# Designing a nanobody against Pusillimonas ferredoxin

Target, ferredoxin from Pusillimonas: MAFVVTESCIACKYTDCVSVCPMECFFEGPNFMVINPDECIDCSICVGQCPVGAIVEASEIAPDQAHFVQLNRDLSHDPRWKRITQAKPPLPEHEVWAAAKNKLHLLKQQIET

Starting nanobody, numbered sequentially along the chain: QVQLVQSGGGLVQAGGSLRLSCAASVRGSRVSFMGWYRQAPGKQRELVADIDDDGIASYADSGKGRFTISRDNAKNTVYLQMNRLKPEDTAVYYCHAWITGLRSFLAWGQGTQVTVSS

In silico complex, binder last:
């Protein structure tokens, strides 16, 4: 089963994981990243690169994070979300949000203003 | 545009029950998962329950065993039955829905107050 980016990435967006993906299957939004599950080959290399442990196998996802399976699929096909292959600095407030929970309401799907 | 319209809520004695409803009005889009978050004064918004379009539900520990989430896919409506309410359940309850279509997005309802008196 594919790997999934979960809640810990929201508002942090560390991106350490993208450069190691052999299928280049990460897509970025303004404050989150997703994996296209149809391109993922289940290699697991990206898991250890995330400082906040945001990436998990879909079969091992916690019940309260299960909706990220559909989010990753949908957002990886959203024309506003672009493939990312090179790591970038994390978002400016990443330290504030790294340990925070219940961040779904913070998700940005497009750049505002 | 999608609107999530919430109903239900109000004041109830501890031990009582309430049923919250949230109807999603969509045109041409599909409603995927739906659910409920709540926010007590001075606290962060927290998950209460989610349900996917196949009816598979997930519950946070705070309401497990007391709260039941359900949905009517024909009406794009999600319900939260809250039993044996406690004062700590006092919060504004927000429904949410993941809307899929040409562009996917997360929609939120306006919020409804639930107050549980001791």

All structures and binding effects described here were inferred by computation, and none was observed in an experiment.

## CDR3 and the target's helical face

The first design combined R30K in CDR1 with R103G and L106I in CDR3, and in the prediction it looked like a far worse binder than the starting nanobody. Binder R30 had only grazed target Q70, whereas R103 had lain against target R80, and L106 had packed on target L104 while hydrogen bonding through the backbone to Q109. The variant could not be placed reliably on the target, so the cause remained unclear, and the starting sequence stayed the current lead.

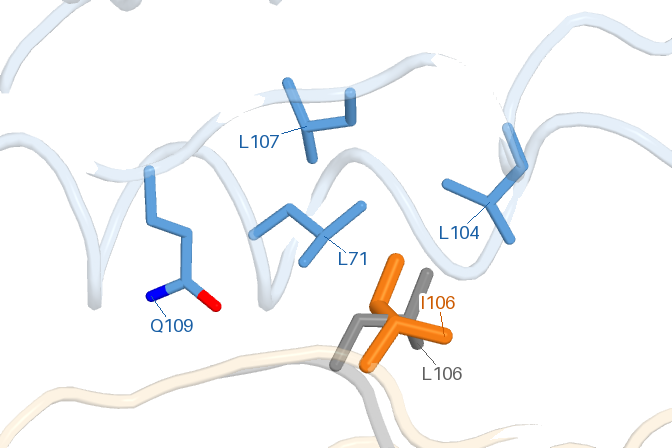
L106I near target L71, L104, L107 and Q109, with the old side chain in gray, the new one in orange and target residues in blue. In every panel, a dashed line is a polar contact in that particular model; the text goes by what most predictions agree on, which may be fewer bonds.

Once H96W was introduced in CDR3, the nanobody became a tighter predicted binder. The histidine had hardly reached target L104, but the tryptophan packed against both L104 and H67. Its larger ring probably filled the space between these two helical parts of the target. Binder S32 and F33 also settled against target Q70, and S104 against target D74. This design became the current lead.

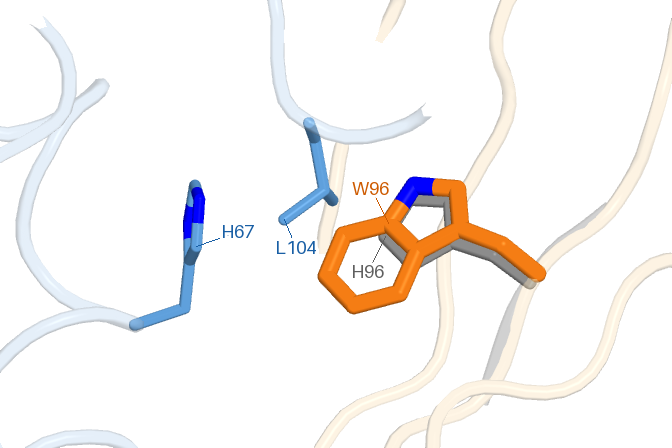
H96W with target H67 and L104.

With W98L, T100I and S104Y together in CDR3, predicted recognition of the target deteriorated sharply. All three original residues had touched target D74, with W98 and T100 hydrogen bonding to it, and W98 had also covered target L71, L75 and Q109. Leucine and isoleucine side chains cannot donate hydrogen bonds, which may explain the result, but no dependable complex emerged to test that idea.

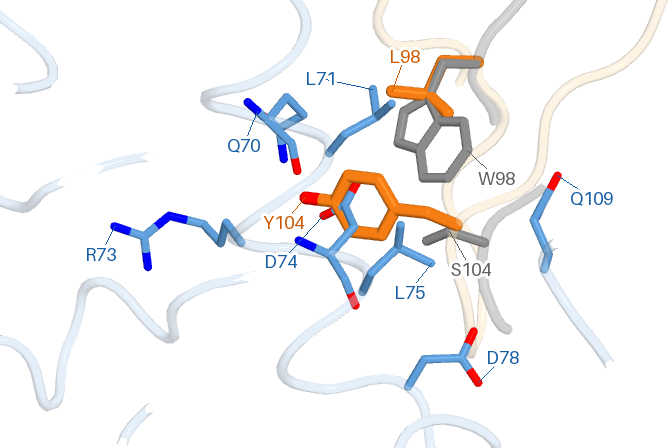
S104Y and W98L laid onto the earlier design's pose, near target L71, D74, L75 and D78.

The variant carrying S58F in CDR2 and L102I and S104R in CDR3 looked much worse than the current lead in the modelling. Binder S58 had rested on target P63 and hydrogen bonded to its backbone, S104 had lain on target D74 with a backbone bond to R80, and L102 had made only glancing contact. Bulky replacements for the serines may have crowded the interface, though the binding geometry was too uncertain to tell.

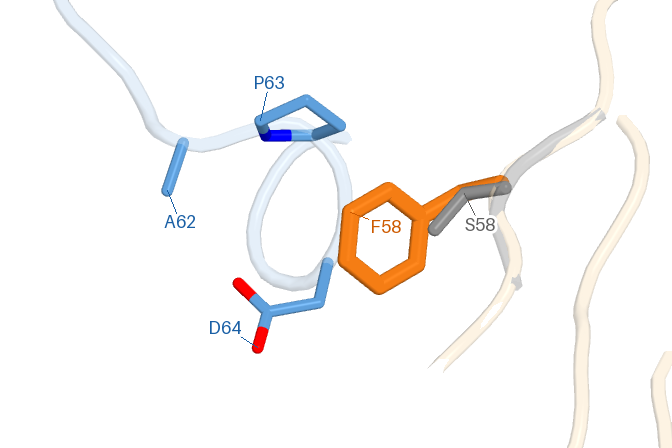
S58F laid onto the earlier design's pose, beside target A62, P63 and D64.

When W98I was introduced alone, the nanobody became a far weaker predicted binder, with no reliable placement on the target. Tryptophan had done two jobs here, spreading over target L71 and L75 and donating a hydrogen bond to D74. Isoleucine is hydrophobic too, but it presumably lacked both the reach and the donor that this site called for.

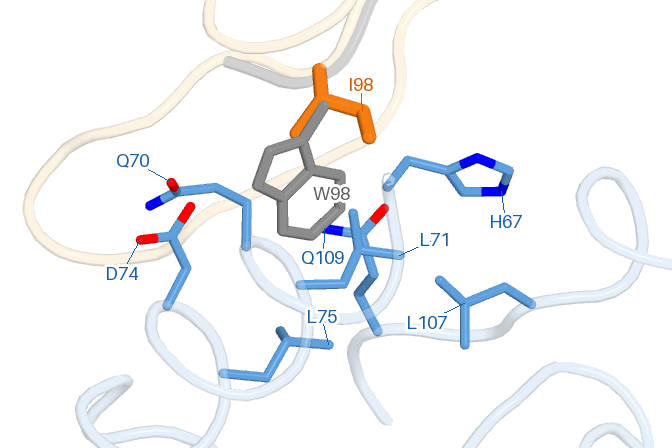
W98I laid onto the earlier design's pose, among target residues including L71, D74 and L75.

Computed recognition also fell steeply with L102W, R103K and S104K in CDR3. Binder L102 had skimmed target H77, D78 and P79, R103 had packed on P79 and R80, and S104 had touched D74. The substitutions added bulk and another positive charge near target R80, either of which might have been unwelcome, but the model settled on no convincing arrangement.

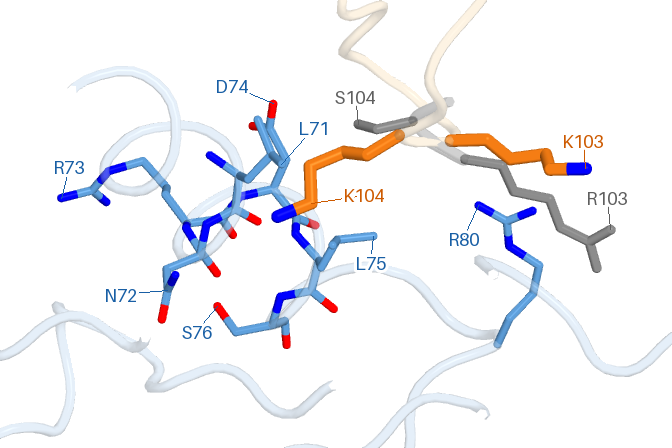
S104K and R103K laid onto the earlier design's pose, near target D74, L75 and R80.

## CDR1 and the edges of the CDR3 contact

The F33L variant, altered in CDR1, looked like a worse predicted binder than the current lead. Leucine still touched target H67 and Q70, as phenylalanine had. Elsewhere, binder S58 lost its hold on target P63 and S104 left D74, although framework R45 gained a backbone hydrogen bond to target N102. The aromatic ring may have helped seat the nanobody in a way the smaller leucine could not.

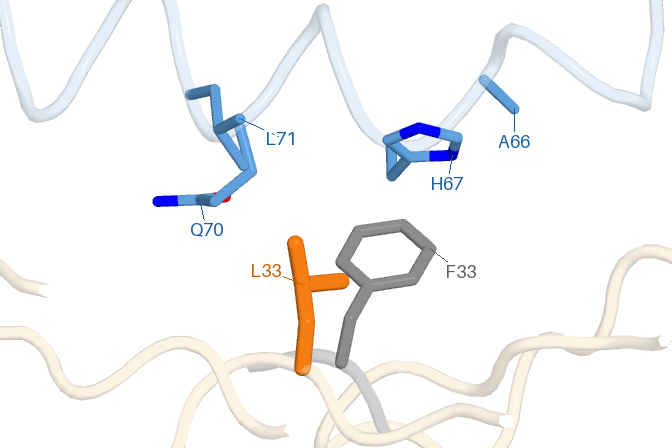
F33L beside target A66, H67, Q70 and L71.

Once L102I was made on its own, the nanobody was predicted to bind neither more tightly nor more weakly, and the current lead was kept. Both isomers merely brushed target H77, D78 and P79. This suggested that the large drop in the earlier design containing L102I had involved S58F, S104R or both.

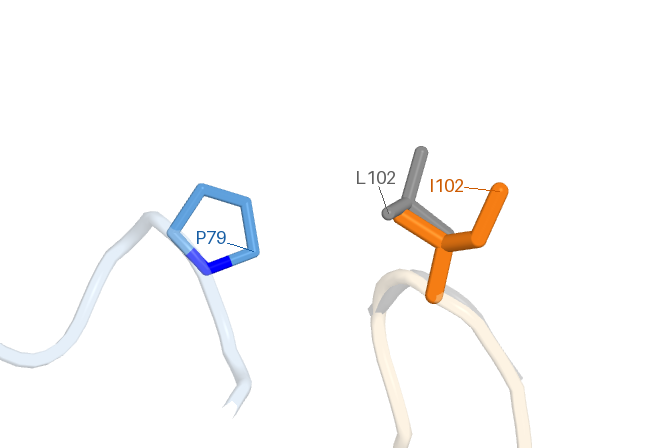
L102I next to target P79.

With T100S and F105L in CDR3, modelled recognition improved. Serine kept the hydrogen bond to target D74 while giving up threonine's packing against it, and binder position 105 barely reached target Q109 with either side chain. New packing appeared nearby, between binder L102 and target P79 and between binder L106 and target L107. Smaller side chains may have let the loop settle closer, though neither substitution could be credited separately. The pair was carried forward in the current lead.

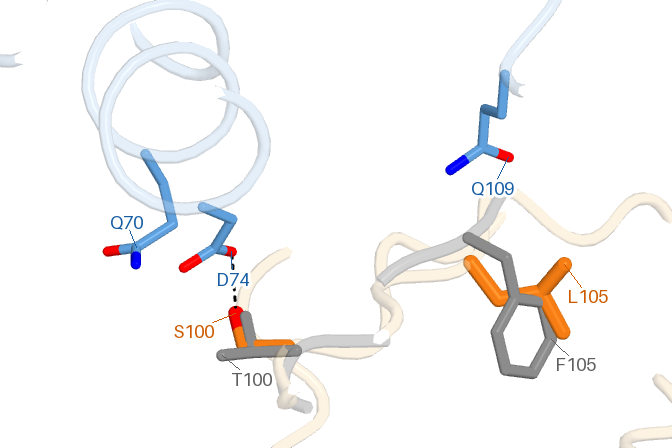
T100S and F105L with target Q70, D74 and Q109.

The variant with S29G in CDR1 and R103E in CDR3 looked neither better nor worse in the calculations, so it was not adopted. Binder position 29 had no lasting contact in either form. Glutamate packed on target P79 and R80 just as arginine had, and it removed the pairing of like charges with R80. That seemed chemically favorable, yet the design showed no net gain.

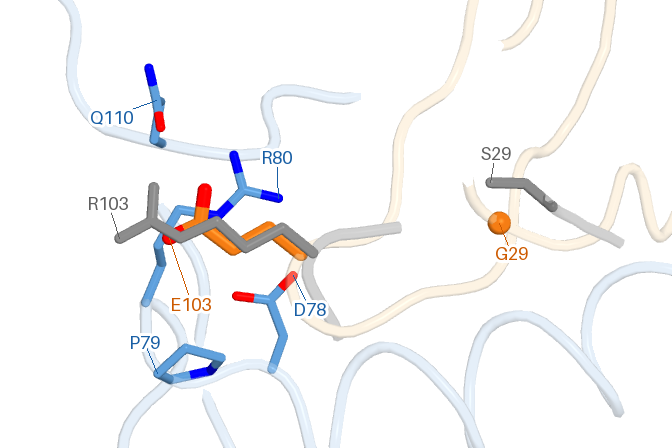
R103E and S29G, shown with target D78, P79, R80 and Q110.

## Around target L71, D74 and Q109

Once S29G, W98I and R103E were introduced together, predicted binding became far weaker. Since the other two substitutions had been neutral as a pair, W98I was the likely cause. Isoleucine touched target H67 and L71 but gave up L75, Q109 and the hydrogen bond to D74, and binder L102 came away from target P79. Binder E103 now formed a salt bridge with target R80, and Y37 and S100 found new hydrogen bonds, but these evidently did not compensate.

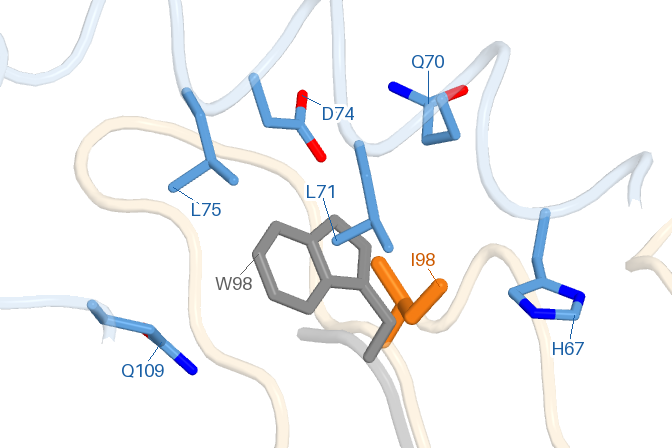
W98I among target H67, Q70, L71, D74, L75 and Q109.

Combining S104P with the reversions W96H and L105F made modelled recognition deteriorate greatly. Histidine lost the packing that W96 had made on target H67 and L104, while binder position 105 remained marginal. Proline lay against target D74 and D78 and kept the backbone bond to R80, but not the one to Q109. Binder S32 also left target Q70. Undoing H96W probably contributed, given its earlier benefit alone.

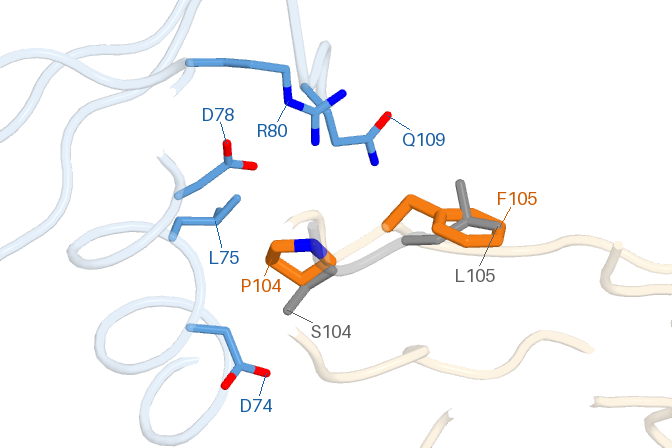
S104P and L105F near target D74, L75, D78, R80 and Q109.

The W98I and S104P variant looked like a worse predicted binder than the current lead. Isoleucine again reached only target H67 and L71, and proline lost the serine's backbone bonds to target R80 and Q109. Binder R30 gained a hydrogen bond to target Q70 and L105 packed on D74, while S58 lost its bond to P63. The penalty was milder than in the other W98I designs, for reasons the contacts did not make clear.

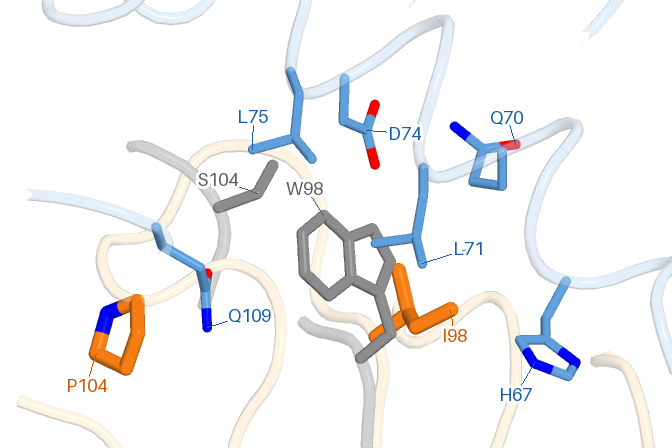
W98I and S104P with target residues including L71, D74, L75 and Q109.

After L102S, L105I and L106N were introduced in CDR3, the nanobody was expected to bind far more weakly. Serine no longer packed on target P79. Asparagine kept the backbone bond to target Q109, which I105 now also made, but lost leucine's packing on target L104 and L107. Framework Y37 came away from target N102 and L104 as well. Trading hydrophobic contact for small polar side chains plausibly loosened this side of the interface.

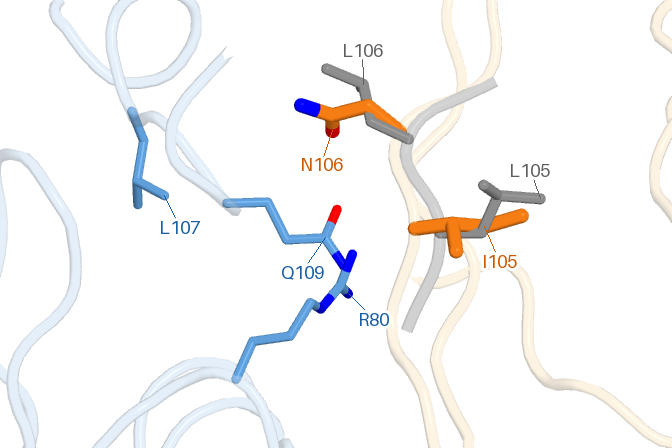
L106N and L105I near target R80, L107 and Q109, with the old binder laid onto the new pose.

When W98I alone was made in the current lead, which now carried S100 and L105, predicted recognition deteriorated severely. No trustworthy complex was obtained. The changes further along the loop had apparently done nothing to reduce its dependence on tryptophan at target L71, D74 and L75.

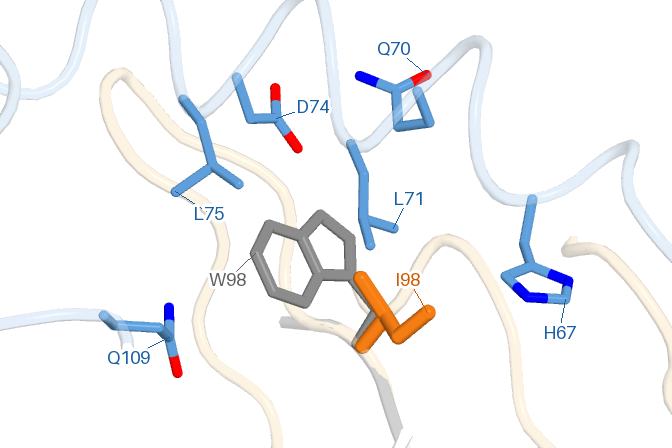
W98I laid onto the earlier design's pose, near target H67, L71, D74 and L75.

The variant pairing I56R in CDR2 with W98I looked far worse than the current lead in the prediction. Binder position 56 had no steady contact before or after. Of the tryptophan's partners, I98 retained only target L71, and binder L102 and R103 both lost target P79. A new hydrogen bond from Y37 to the backbone of target L104 seemed a poor exchange.

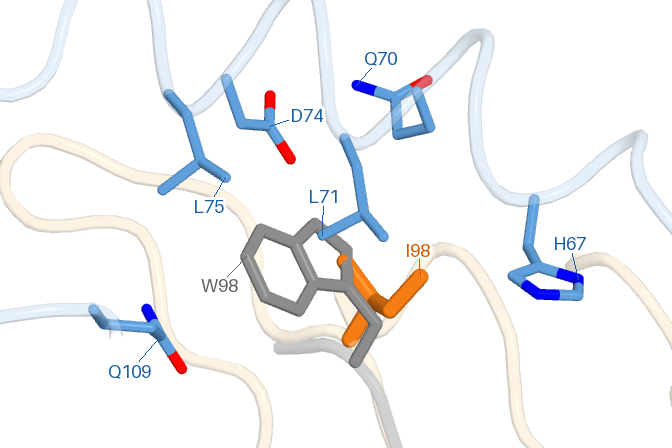
W98I with target Q70, L71, D74 and L75 among the residues drawn.

## Target Q70, D74 and the P79 loop

Once R30L and S32G were introduced in CDR1, the nanobody became a weaker predicted binder. Position 30 lost its faint contact with target Q70, and glycine barely touched Q70 where serine had packed on it. Binder W98 and S100 picked up Q70 instead, and W98 lost target Q109. CDR1 may therefore have helped position CDR3, although the two substitutions were not separated.

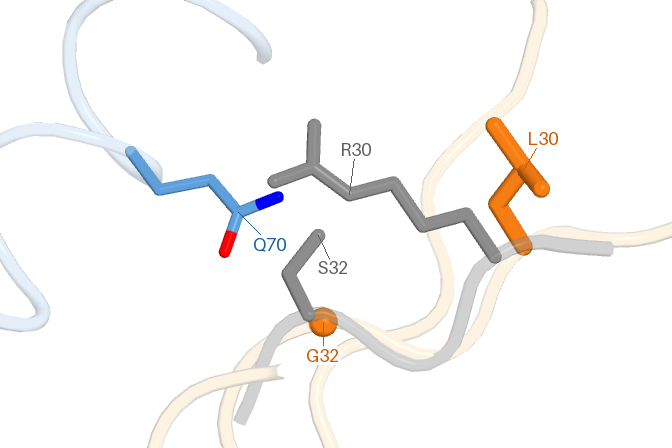
S32G and R30L beside target Q70.

With I56R, L102R and R103E, computed recognition improved, and all three entered the current lead. Binder R56 stayed clear of the target, R102 packed on target P79 as leucine had, and E103 lay against P79 and R80 without the former charge repulsion. Moving the positive charge along by one residue may have suited a loop that carries acidic D78 as well as basic R80. No salt bridge appeared, however, and R103E had brought no gain alongside S29G, so the improvement could only be assigned to the combination.

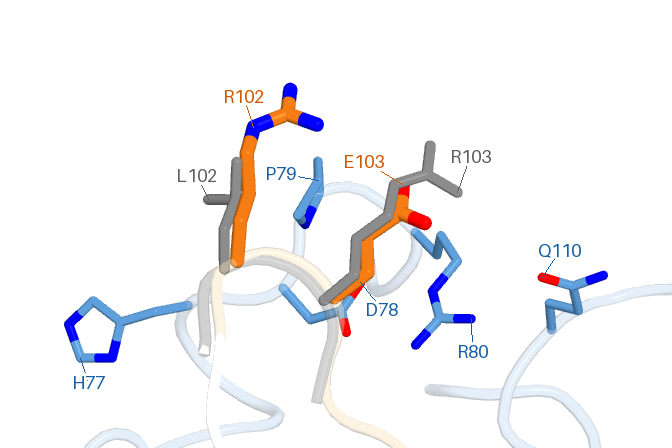
R103E and L102R near target H77, D78, P79 and R80.

The W98K and S100L variant looked like a far worse predicted binder than the current lead, and its position on the target was unresolved. Both original side chains had hydrogen bonded to target D74. Lysine could in principle pair with that aspartate, but it offers no broad ring to cover target L71 and L75, and the leucine side chain has no donor at all.

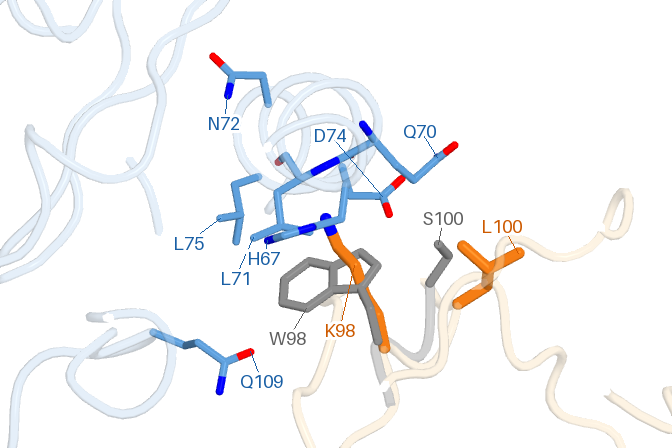
W98K and S100L laid onto the earlier design's pose, near target L71, D74 and L75.

## What the target asks of a binder

The best design carried I56R, H96W, T100S, L102R, R103E and F105L. It was predicted to bind far better than the starting nanobody, with a confidently modelled interface.

Final sequence: QVQLVQSGGGLVQAGGSLRLSCAASVRGSRVSFMGWYRQAPGKQRELVADIDDDGRASYADSGKGRFTISRDNAKNTVYLQMNRLKPEDTAVYYCWAWISGRESLLAWGQGTQVTVSS

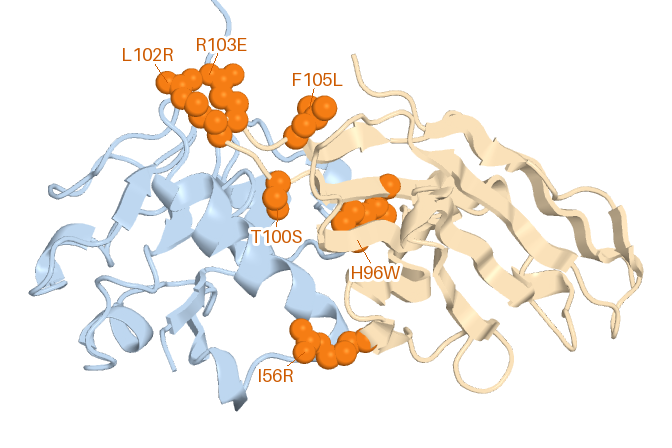
The final complex, with the target in pale blue, the binder in pale orange and side chains that differ from the start as orange spheres.

The predictions favored a core of large aromatic side chains on the binder: W96 spanning target H67 and L104, W98 covering L71 and L75 while hydrogen bonding to D74, and F33 against H67 and Q70. Each of these positions had support from a single substitution, and every design that replaced W98 fared worse.

Around that core, where the evidence came from combined substitutions, they favored a small hydroxyl side chain at binder position 100 for target D74, leucine at 106 for target L104 and L107, and serines at 32, 58 and 104. The edge facing target P79 and R80 was more tolerant, and did best with binder R102 and E103 in a design that also carried R56. Binder Y37, R45, L47, D50 and W108 contacted the target too, but were never varied.

The predictions argued against shrinking the aromatic core, removing the hydrogen bond donors to target D74, or putting bulky side chains at binder positions 58 and 104. New polar contacts at the rim did not make up for lost packing in the center.